# Antibody substitutions against a bacterial SMI1/KNR4 family protein

The target is a bacterial protein of the SMI1/KNR4 family. Its site spans helices, strands and loops, and mixes acidic side chains with hydrophobic patches.

Target sequence: MPFNLSEEQLAHAEKEIGLKLPHEYREAMKLDNGGEASIEEDDWEFYPIKDASDRKRLSRTCNHIISETKSCGGFGNFPENALAIASNGLGDQMVFIKESGRFLDEIFLWLHETGELHKLADSFSKIEKL

Starting antibody Fv: VH: QVQLQESGPGLVKPSETLSLTCTVSGFSVSSHAWHWVRQAPGKGLEWLGVIASSGSTYYNTPFTSRLTISVDTSKNQFSLKLSSVTAADTAVYYCARHKSSTLPHWGQGTLVTVSS VL: EIVLTQSPDFQSVTPKEKVTITCRASQSVASPRHWYQQKPDQSPKLLIKHAAILESGIPSRFSGSGSGTDFTLTINSLEAEDAATYYCQQIRFAPMTFGQGTKLEIK

Computed backbone of the complex, before any changes:
Amino acid sequence: MPFNLSEEQLAHAEKEIGLKLPHEYREAMKLDNGGEASIEEDDWEFYPIKDASDRKRLSRTCNHIISETKSCGGFGNFPENALAIASNGLGDQMVFIKESGRFLDEIFLWLHETGELHKLADSFSKIEKL
Amino acid sequence: QVQLQESGPGLVKPSETLSLTCTVSGFSVSSHAWHWVRQAPGKGLEWLGVIASSGSTYYNTPFTSRLTISVDTSKNQFSLKLSSVTAADTAVYYCARHKSSTLPHWGQGTLVTVSS
Amino acid sequence: EIVLTQSPDFQSVTPKEKVTITCRASQSVASPRHWYQQKPDQSPKLLIKHAAILESGIPSRFSGSGSGTDFTLTINSLEAEDAATYYCQQIRFAPMTFGQGTKLEIK
């Protein structure tokens, strides 16, 4: 069984962020909180959403999207309107972008060497989550 | 099932180029990122660099002028060249496979001694 | 560059005792994430990823915890085979960095 996520815990993360997460992403993470993707032959790992429902889940989600996005501030050029949701482990981030008080449905690739954002997909369902 | 094996000369003279090859089995060398890590005798682990599946390379700051990592897809190998070596480059050299942000697969390591 | 500082550098321990090793990252927004074990004359072995997730095949006496800049590795009931050097590791971006190591020896 995949590591699931309750609606309650997801809503708590959204309250902490102050915004609703894109729908397709929310539903995917409820079924499998974390997971992997292969994009352009590169390995990507999704950060989990924090799950504080018990001690084991809290510990397993210590690298959650909120803490990892805060950590990305250390790059110096990471966009303040970005939420990091996955990493290739080499510095690059998969992000949602906030505009006009909401997250866009599009998925972007943030390249740490240049600080550039590149559109990766029109929505989360276009990402092959493994 | 994944195996990594370092190979190359165990002795290199000062000022020459240290050259090592990592032979990969169980995975295609072109579908993953690959690291070199070294360990001087009695010391800790020191990261040298990585080559991404795209071919992009990232080198640790002290090595940017001396280090080259490359891939040979026909032999399913990747390699390390470190130029202008000194005794300080004496170490066990490991190759390793990148998975997300970890190194779950390592070669056995090969000792390279830099000496006259 | 993110510097990882482990504590202690060395510890002589008694079998069955609880051992705690700490790793501190130099930047408040960065975190050490992973732990490796290296026995004499062997390659490093991944033990724990993402602070708290045991790699497959690792005994349950190993556990990890922490967030922010401070992370710990705990061995709850030390066994003789746990004598090794332990390293924390991170890579948010190049360079990948390791802690300086913590050597555990059995009394």

Antibody residues carry H: for the heavy chain or L: for the light chain, and target residues have no prefix. Numbering is sequential along each chain. The site's acidic residues include Glu36, Asp43 and Glu45 on strands and Glu68 on a helix, while Phe75 and the loop residue Leu90 offer nonpolar surface. All structures and outcomes here are computed, and none is measured. The starting design serves as the initial lead.

## Mutant 1: H:H32Y, L:I91V

H:His32 in CDR-H1 hydrogen-bonds to Asp43, and L:Ile91 in CDR-L3 grazes Gly89 and Leu90. The mutant scores below the current lead.

The model cannot place it reliably, so its contacts are unknown. Tyrosine may be too long to preserve the Asp43 bond, though the valine could also contribute.

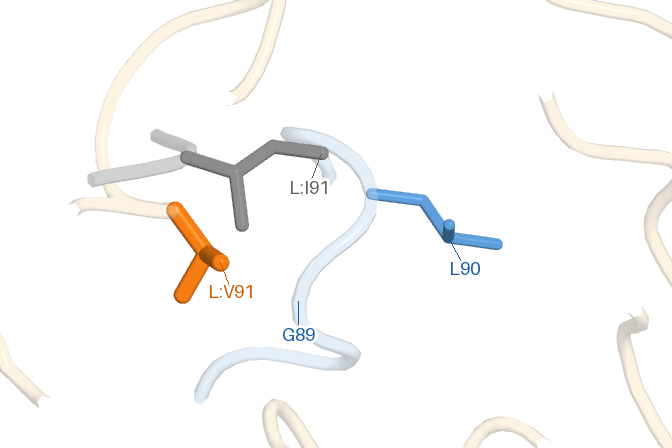
L:I91V beside Gly89 and Leu90, with the old side chain in gray, the new one in orange and target residues in blue. Only one of the repeated predictions is pictured each time, with dashes for its possible hydrogen bonds; the text follows the consensus of the predictions, so the two can differ.

## Mutant 2: L:I91Y, L:R92H

L:Ile91 sits at the edge of the Leu90 loop. Its neighbor L:Arg92 forms a salt bridge with Glu68, rests against Ser71 and bonds backbone to backbone with Gly91. This pair comes out behind in the prediction.

No dependable pose emerges. Histidine is shorter than arginine and mostly neutral, so it probably gives up the salt bridge, while tyrosine may crowd the loop.

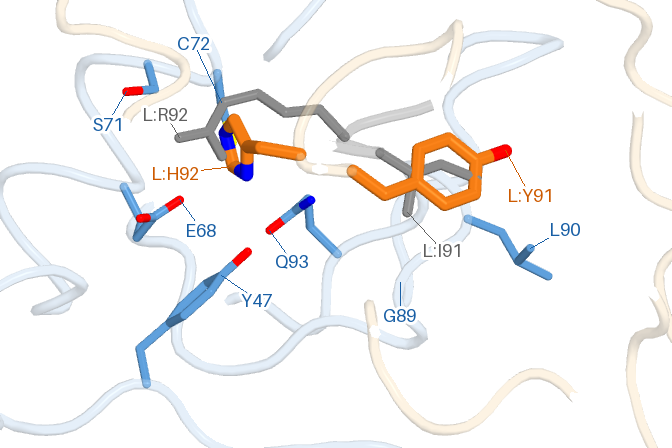
L:R92H and L:I91Y with target residues including Glu68, Ser71, Gly89 and Leu90.

## Mutant 3: L:H50Q, L:I53V

In CDR-L2, L:His50 lies against Glu45 and Asn63 and hydrogen-bonds to them, while L:Ile53 leans on Arg60. By the model, the mutant is less likely to bind.

Its position on the target is uncertain. Glutamine can donate hydrogen bonds but may miss the geometry of the ring, and valine offers Arg60 less surface.

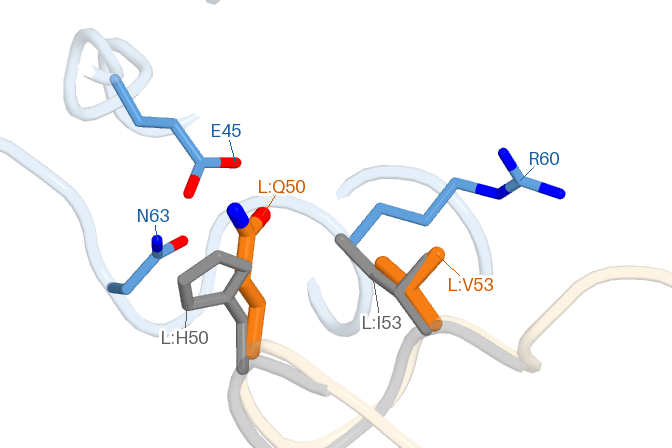
L:H50Q and L:I53V laid onto the current lead's pose, near Glu45, Arg60 and Asn63.

## Mutant 4: H:S100Q, L:I91Y

H:Ser100 in CDR-H3 touches and hydrogen-bonds to Glu45, and its backbone pairs with that of Gly89. L:Ile91 only skims Gly89 and Leu90. Together the substitutions are expected to reduce affinity sharply.

The prediction does not settle on a complex. Both side chains grow near the same target loop, so crowding is a plausible cause.

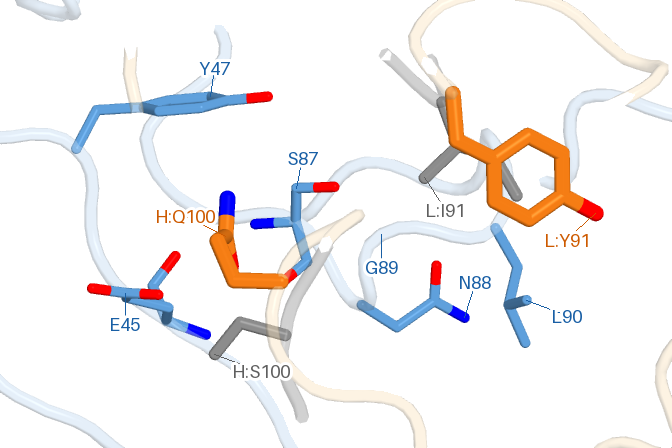
H:S100Q and L:I91Y with Glu45, Tyr47 and the stretch from Ser87 to Leu90.

## Mutant 5: H:Y58F, L:H50R, L:A52Y

H:Tyr58 in CDR-H2 lies against His112 and Glu113, L:His50 bonds to Glu45 and Asn63, and L:Ala52 touches Ser59. The combination scores below the current lead.

H:Phe58 keeps the ring contacts. L:Arg50 forms salt bridges with Glu36 and Glu45 but leaves Asn63, which L:Ala30 now touches, and L:Tyr52 covers Ser59 and Arg60. Elsewhere, the hydrogen bonds from H:His32 to Asp43 and H:Ser100 to Glu45 disappear, as does the contact of L:Arg92 with Ser71. The bulkier CDR-L2 may shift the antibody enough to outweigh its new charge pairing.

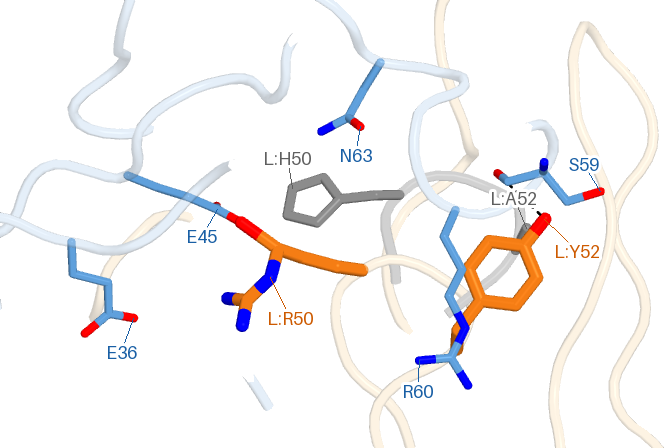
L:H50R and L:A52Y among Glu36, Glu45, Ser59, Arg60 and Asn63.

## Mutant 6: H:S30N, L:F93I

H:Ser30 makes marginal contact with Glu41, and L:Phe93 in CDR-L3 rests on Phe75. The prediction puts this mutant behind.

H:Asn30 has no consistent partner. L:Ile93 reaches Phe75 and Gly91, but L:His50 loses Asn63 and L:Ala52 loses Ser59. An aromatic ring against Phe75 may seat the light chain better, although its effect is not isolated here.

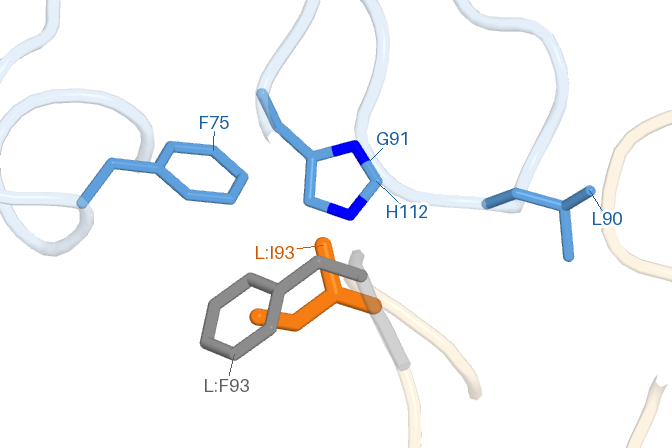
L:F93I with Phe75, Leu90, Gly91 and His112.

## Mutant 7: H:S31T, H:S53Q, H:S101K

H:Ser53 in CDR-H2 hydrogen-bonds to the Glu41 backbone. H:Ser31 brushes Glu41, and H:Ser101 brushes Gly89. With these serines replaced, the design scores far below the current lead.

There is no trustworthy pose to inspect. Each substitution adds bulk, which may not fit close to the target's loops, even if lysine suits the site's overall charge.

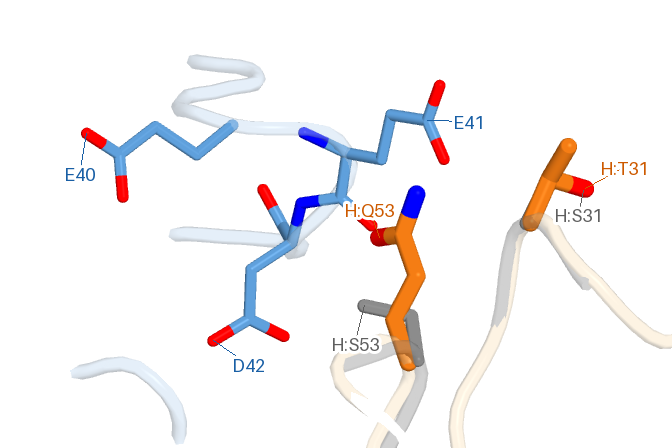
H:S53Q and H:S31T laid onto the current lead's pose, beside Glu40, Glu41 and Asp42.

## Mutant 8: H:S53G, H:H98Q, L:S31R

H:Ser53 bonds to the Glu41 backbone, and L:Ser31 in CDR-L1 just reaches Glu68. H:His98 in CDR-H3 hydrogen-bonds to the Asn88 backbone and lies over Gly89 and Leu90. The model finds this mutant much less likely to bind.

Its docking is unresolved. Losing the histidine ring's fit against the loop could be costly, as could the missing serine hydroxyl or the added bulk of arginine.

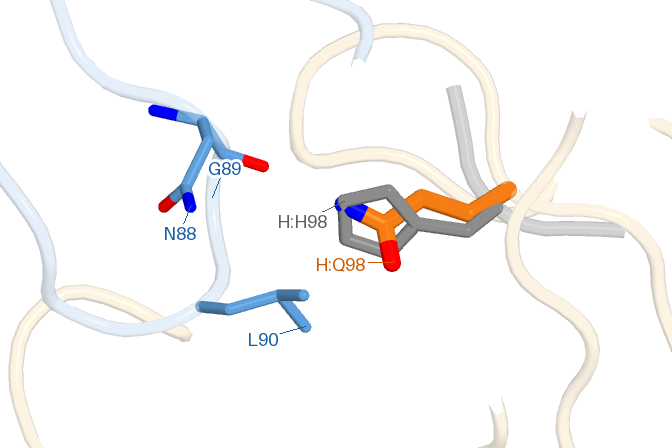
H:H98Q laid onto the current lead's pose, with Asn88, Gly89 and Leu90.

## Mutant 9: L:H50L, L:A52N

L:His50 hydrogen-bonds to Glu45 and Asn63, and L:Ala52 sits against Ser59. These substitutions are expected to reduce affinity greatly.

The model gives no firm placement. Leucine's side chain cannot hydrogen-bond and might cover Glu45 without satisfying it. Every mutant so far that replaces L:His50 falls behind, though each also changes something else.

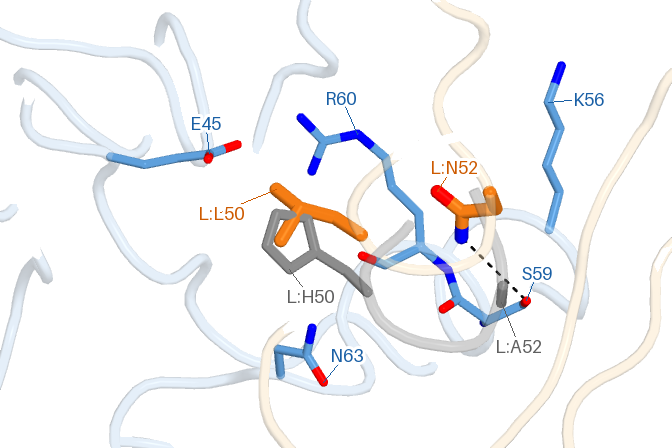
L:H50L and L:A52N with Glu45, Lys56, Ser59, Arg60 and Asn63.

## Mutant 10: L:A52M, L:R92L, L:F93V

L:Ala52 touches Ser59, L:Arg92 engages Glu68, Ser71 and Gly91, and L:Phe93 meets Phe75. The mutant comes out far behind in the prediction.

Its contacts cannot be assigned with confidence. Leucine removes the positive charge facing Glu68 and valine shrinks the surface facing Phe75, so CDR-L3 probably loses both polar and nonpolar support.

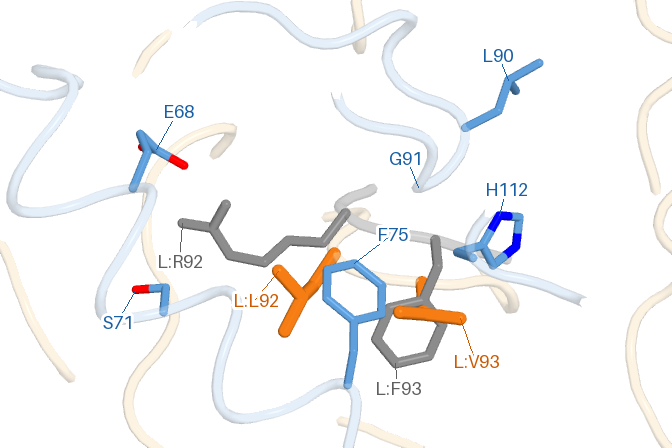
L:R92L and L:F93V with target residues including Glu68, Ser71 and Phe75.

## Mutant 11: H:K99S, L:I91F

H:Lys99 in CDR-H3 forms a salt bridge with Glu36, while L:Ile91 lightly contacts Gly89 and Leu90. Binding becomes less likely, by the model.

The arrangement of the complex is in doubt. Serine has neither the charge nor the reach of lysine, which could account for the drop, and phenylalanine may fit poorly beside the loop.

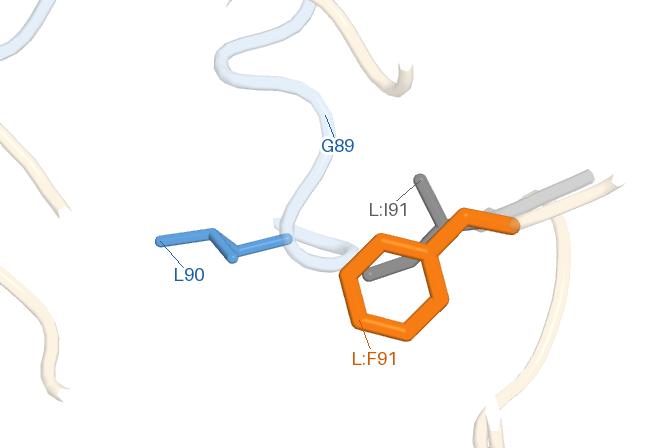
L:I91F next to Gly89 and Leu90.

## Mutant 12: H:Y58R, H:S100H, L:I91H

H:Tyr58 rests against His112 and Glu113, H:Ser100 bonds to Glu45 and Gly89, and L:Ile91 borders the Leu90 loop. This design scores far below the current lead.

No reliable complex results. As in mutant 4, larger polar residues occupy both H:100 and L:91, suggesting that this combination fits badly. Losing the ring at H:58 may add to the cost.

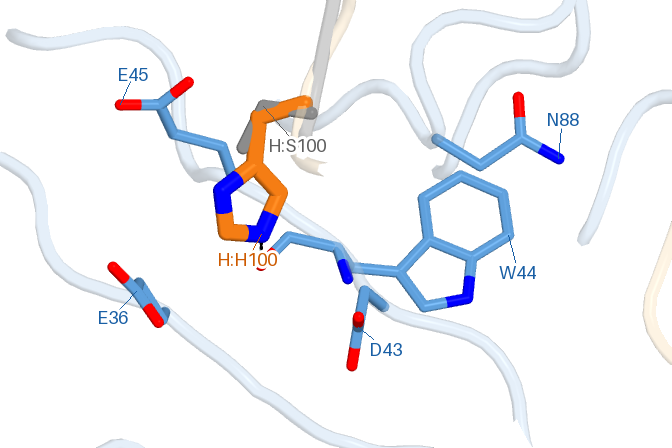
H:S100H among Glu36, Asp43, Trp44, Glu45 and Asn88.

## Mutant 13: L:A30H, L:M96Y

L:Ala30 in CDR-L1 grazes Ser71, and L:Met96 in CDR-L3 has no persistent target contact. The mutant comes out ahead in the prediction and becomes the current lead, carrying both substitutions forward.

L:Tyr96 lies against Leu90 and hydrogen-bonds to its backbone, while L:His30 lightly touches Asn63, Glu68 and Ser71. H:Ser31 gains a hydrogen bond to Glu41, and H:Ser100 loses its bond to Glu45. The benefit plausibly comes from using positions that contributed little. Tyrosine makes the clearer contacts, but neither substitution is tested alone.

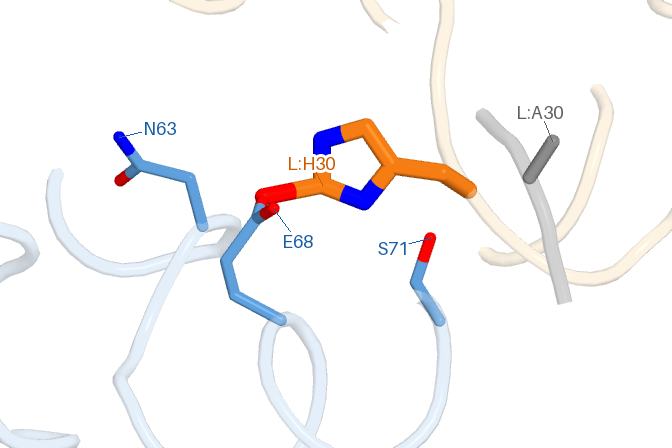
L:A30H with Asn63, Glu68 and Ser71.

## Mutant 14: H:S53R, H:S100V

In the current lead, H:Ser53 only skims Glu41 and Asp42. H:Ser100 touches Glu45 and keeps its backbone bond with Gly89. The pair is expected to reduce affinity, and the mutant is set aside.

H:Arg53 hydrogen-bonds to the backbones of Glu40 and Glu41 and lies along Glu41 and Asp42. H:Val100 fits against Asp43, Trp44 and Glu45 without the Gly89 bond. L:Tyr96 loses its bond to Leu90, so the added contacts may come at the expense of the fit on that loop.

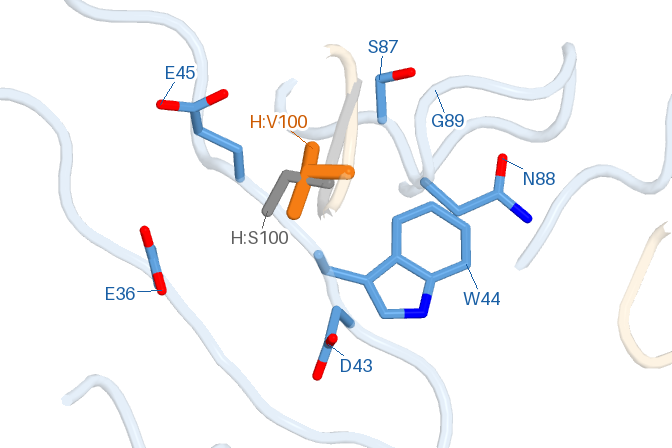
H:S100V with target residues including Asp43, Trp44, Glu45 and Gly89.

## Mutant 15: H:S100V, L:P32K, L:P95I

H:Ser100 contacts Glu45 and the Gly89 backbone. Neither L:Pro32 in CDR-L1 nor L:Pro95 in CDR-L3 touches the target consistently. The mutant scores far above the current lead and replaces it, with all three substitutions kept.

H:Val100 nestles against Asp43, Trp44, Glu45 and Asn88. L:Lys32 forms a salt bridge with Glu68, which L:Arg92 releases, and L:Ile95 finds no regular partner. L:His30 now bonds to Asn63 and rests on Ser71, L:Ala94 meets Leu90, and L:His50 sits less closely against Asn63.

Valine also appears in mutant 14, so it does not guarantee a gain. Its compact shape may work together with a well-placed lysine, and removing the prolines may let the light-chain loops settle closer.

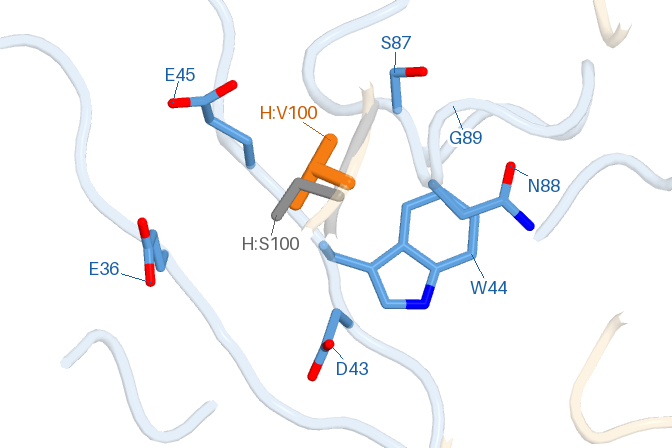
H:S100V with target residues including Asp43, Trp44, Glu45 and Asn88.

## Mutant 16: H:S31M, H:S56A

H:Ser31 lies against Glu41, and H:Ser56 in CDR-H2 just reaches Glu113. By the model, this mutant is much less likely to bind than the current lead.

H:Met31 still touches Glu41, while H:Ala56 has no lasting contact. L:His50 gains contact with Glu45, but L:His30 loses its hold on Asn63 and its hydrogen bond to Glu68. The local contacts do not explain so large a drop, though the light-chain losses hint at a shift of the whole antibody.

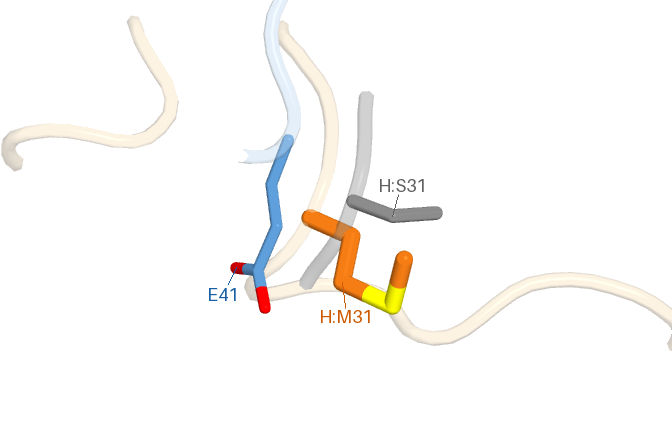
H:S31M beside Glu41.

## The final design

Mutant 15 is the best overall and scores far above the start, with a confidently predicted interface. It carries H:S100V, L:A30H, L:P32K, L:P95I and L:M96Y.

Final sequence: VH: QVQLQESGPGLVKPSETLSLTCTVSGFSVSSHAWHWVRQAPGKGLEWLGVIASSGSTYYNTPFTSRLTISVDTSKNQFSLKLSSVTAADTAVYYCARHKVSTLPHWGQGTLVTVSS VL: EIVLTQSPDFQSVTPKEKVTITCRASQSVHSKRHWYQQKPDQSPKLLIKHAAILESGIPSRFSGSGSGTDFTLTINSLEAEDAATYYCQQIRFAIYTFGQGTKLEIK

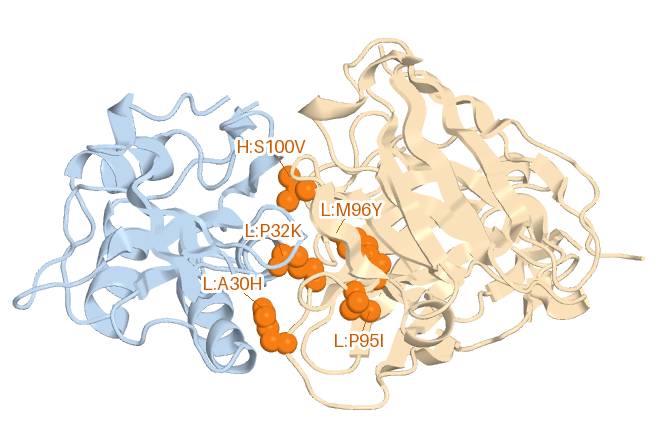
The final complex, with the target in pale blue, the antibody in pale orange and side chains that differ from the start as orange spheres.

## What this target wants from a binder

The predictions favor positive charges placed directly opposite the acidic residues: H:Lys99 at Glu36, H:Arg97 at Asp43, the framework residue L:Lys49 at Glu45 and L:Lys32 at Glu68. Histidines supply compact hydrogen-bonding partners, with H:His32 at Asp43, H:His98 at the Asn88 backbone, L:His50 at Glu45 and Asn63, and L:His30 at Asn63 and Glu68.

They also favor nonpolar cover for Leu90 from H:Val50 and L:Ala94, and a tyrosine at L:96 that reaches the loop's backbone, at Gly89 in the final design. Aromatic rings suit L:93 against Phe75 and H:58 against His112 and Glu113. At H:100, a small residue such as serine or valine fits beside Glu45.

Combinations to avoid, on these predictions, include those that put rings at L:91, long side chains at H:53, or larger polar residues at H:100. Replacing the interface histidines or removing a salt bridge without a substitute is likewise disfavored. Because the substitutions come in groups, each positional preference is an inference, and new contacts need to be weighed against those they disturb elsewhere.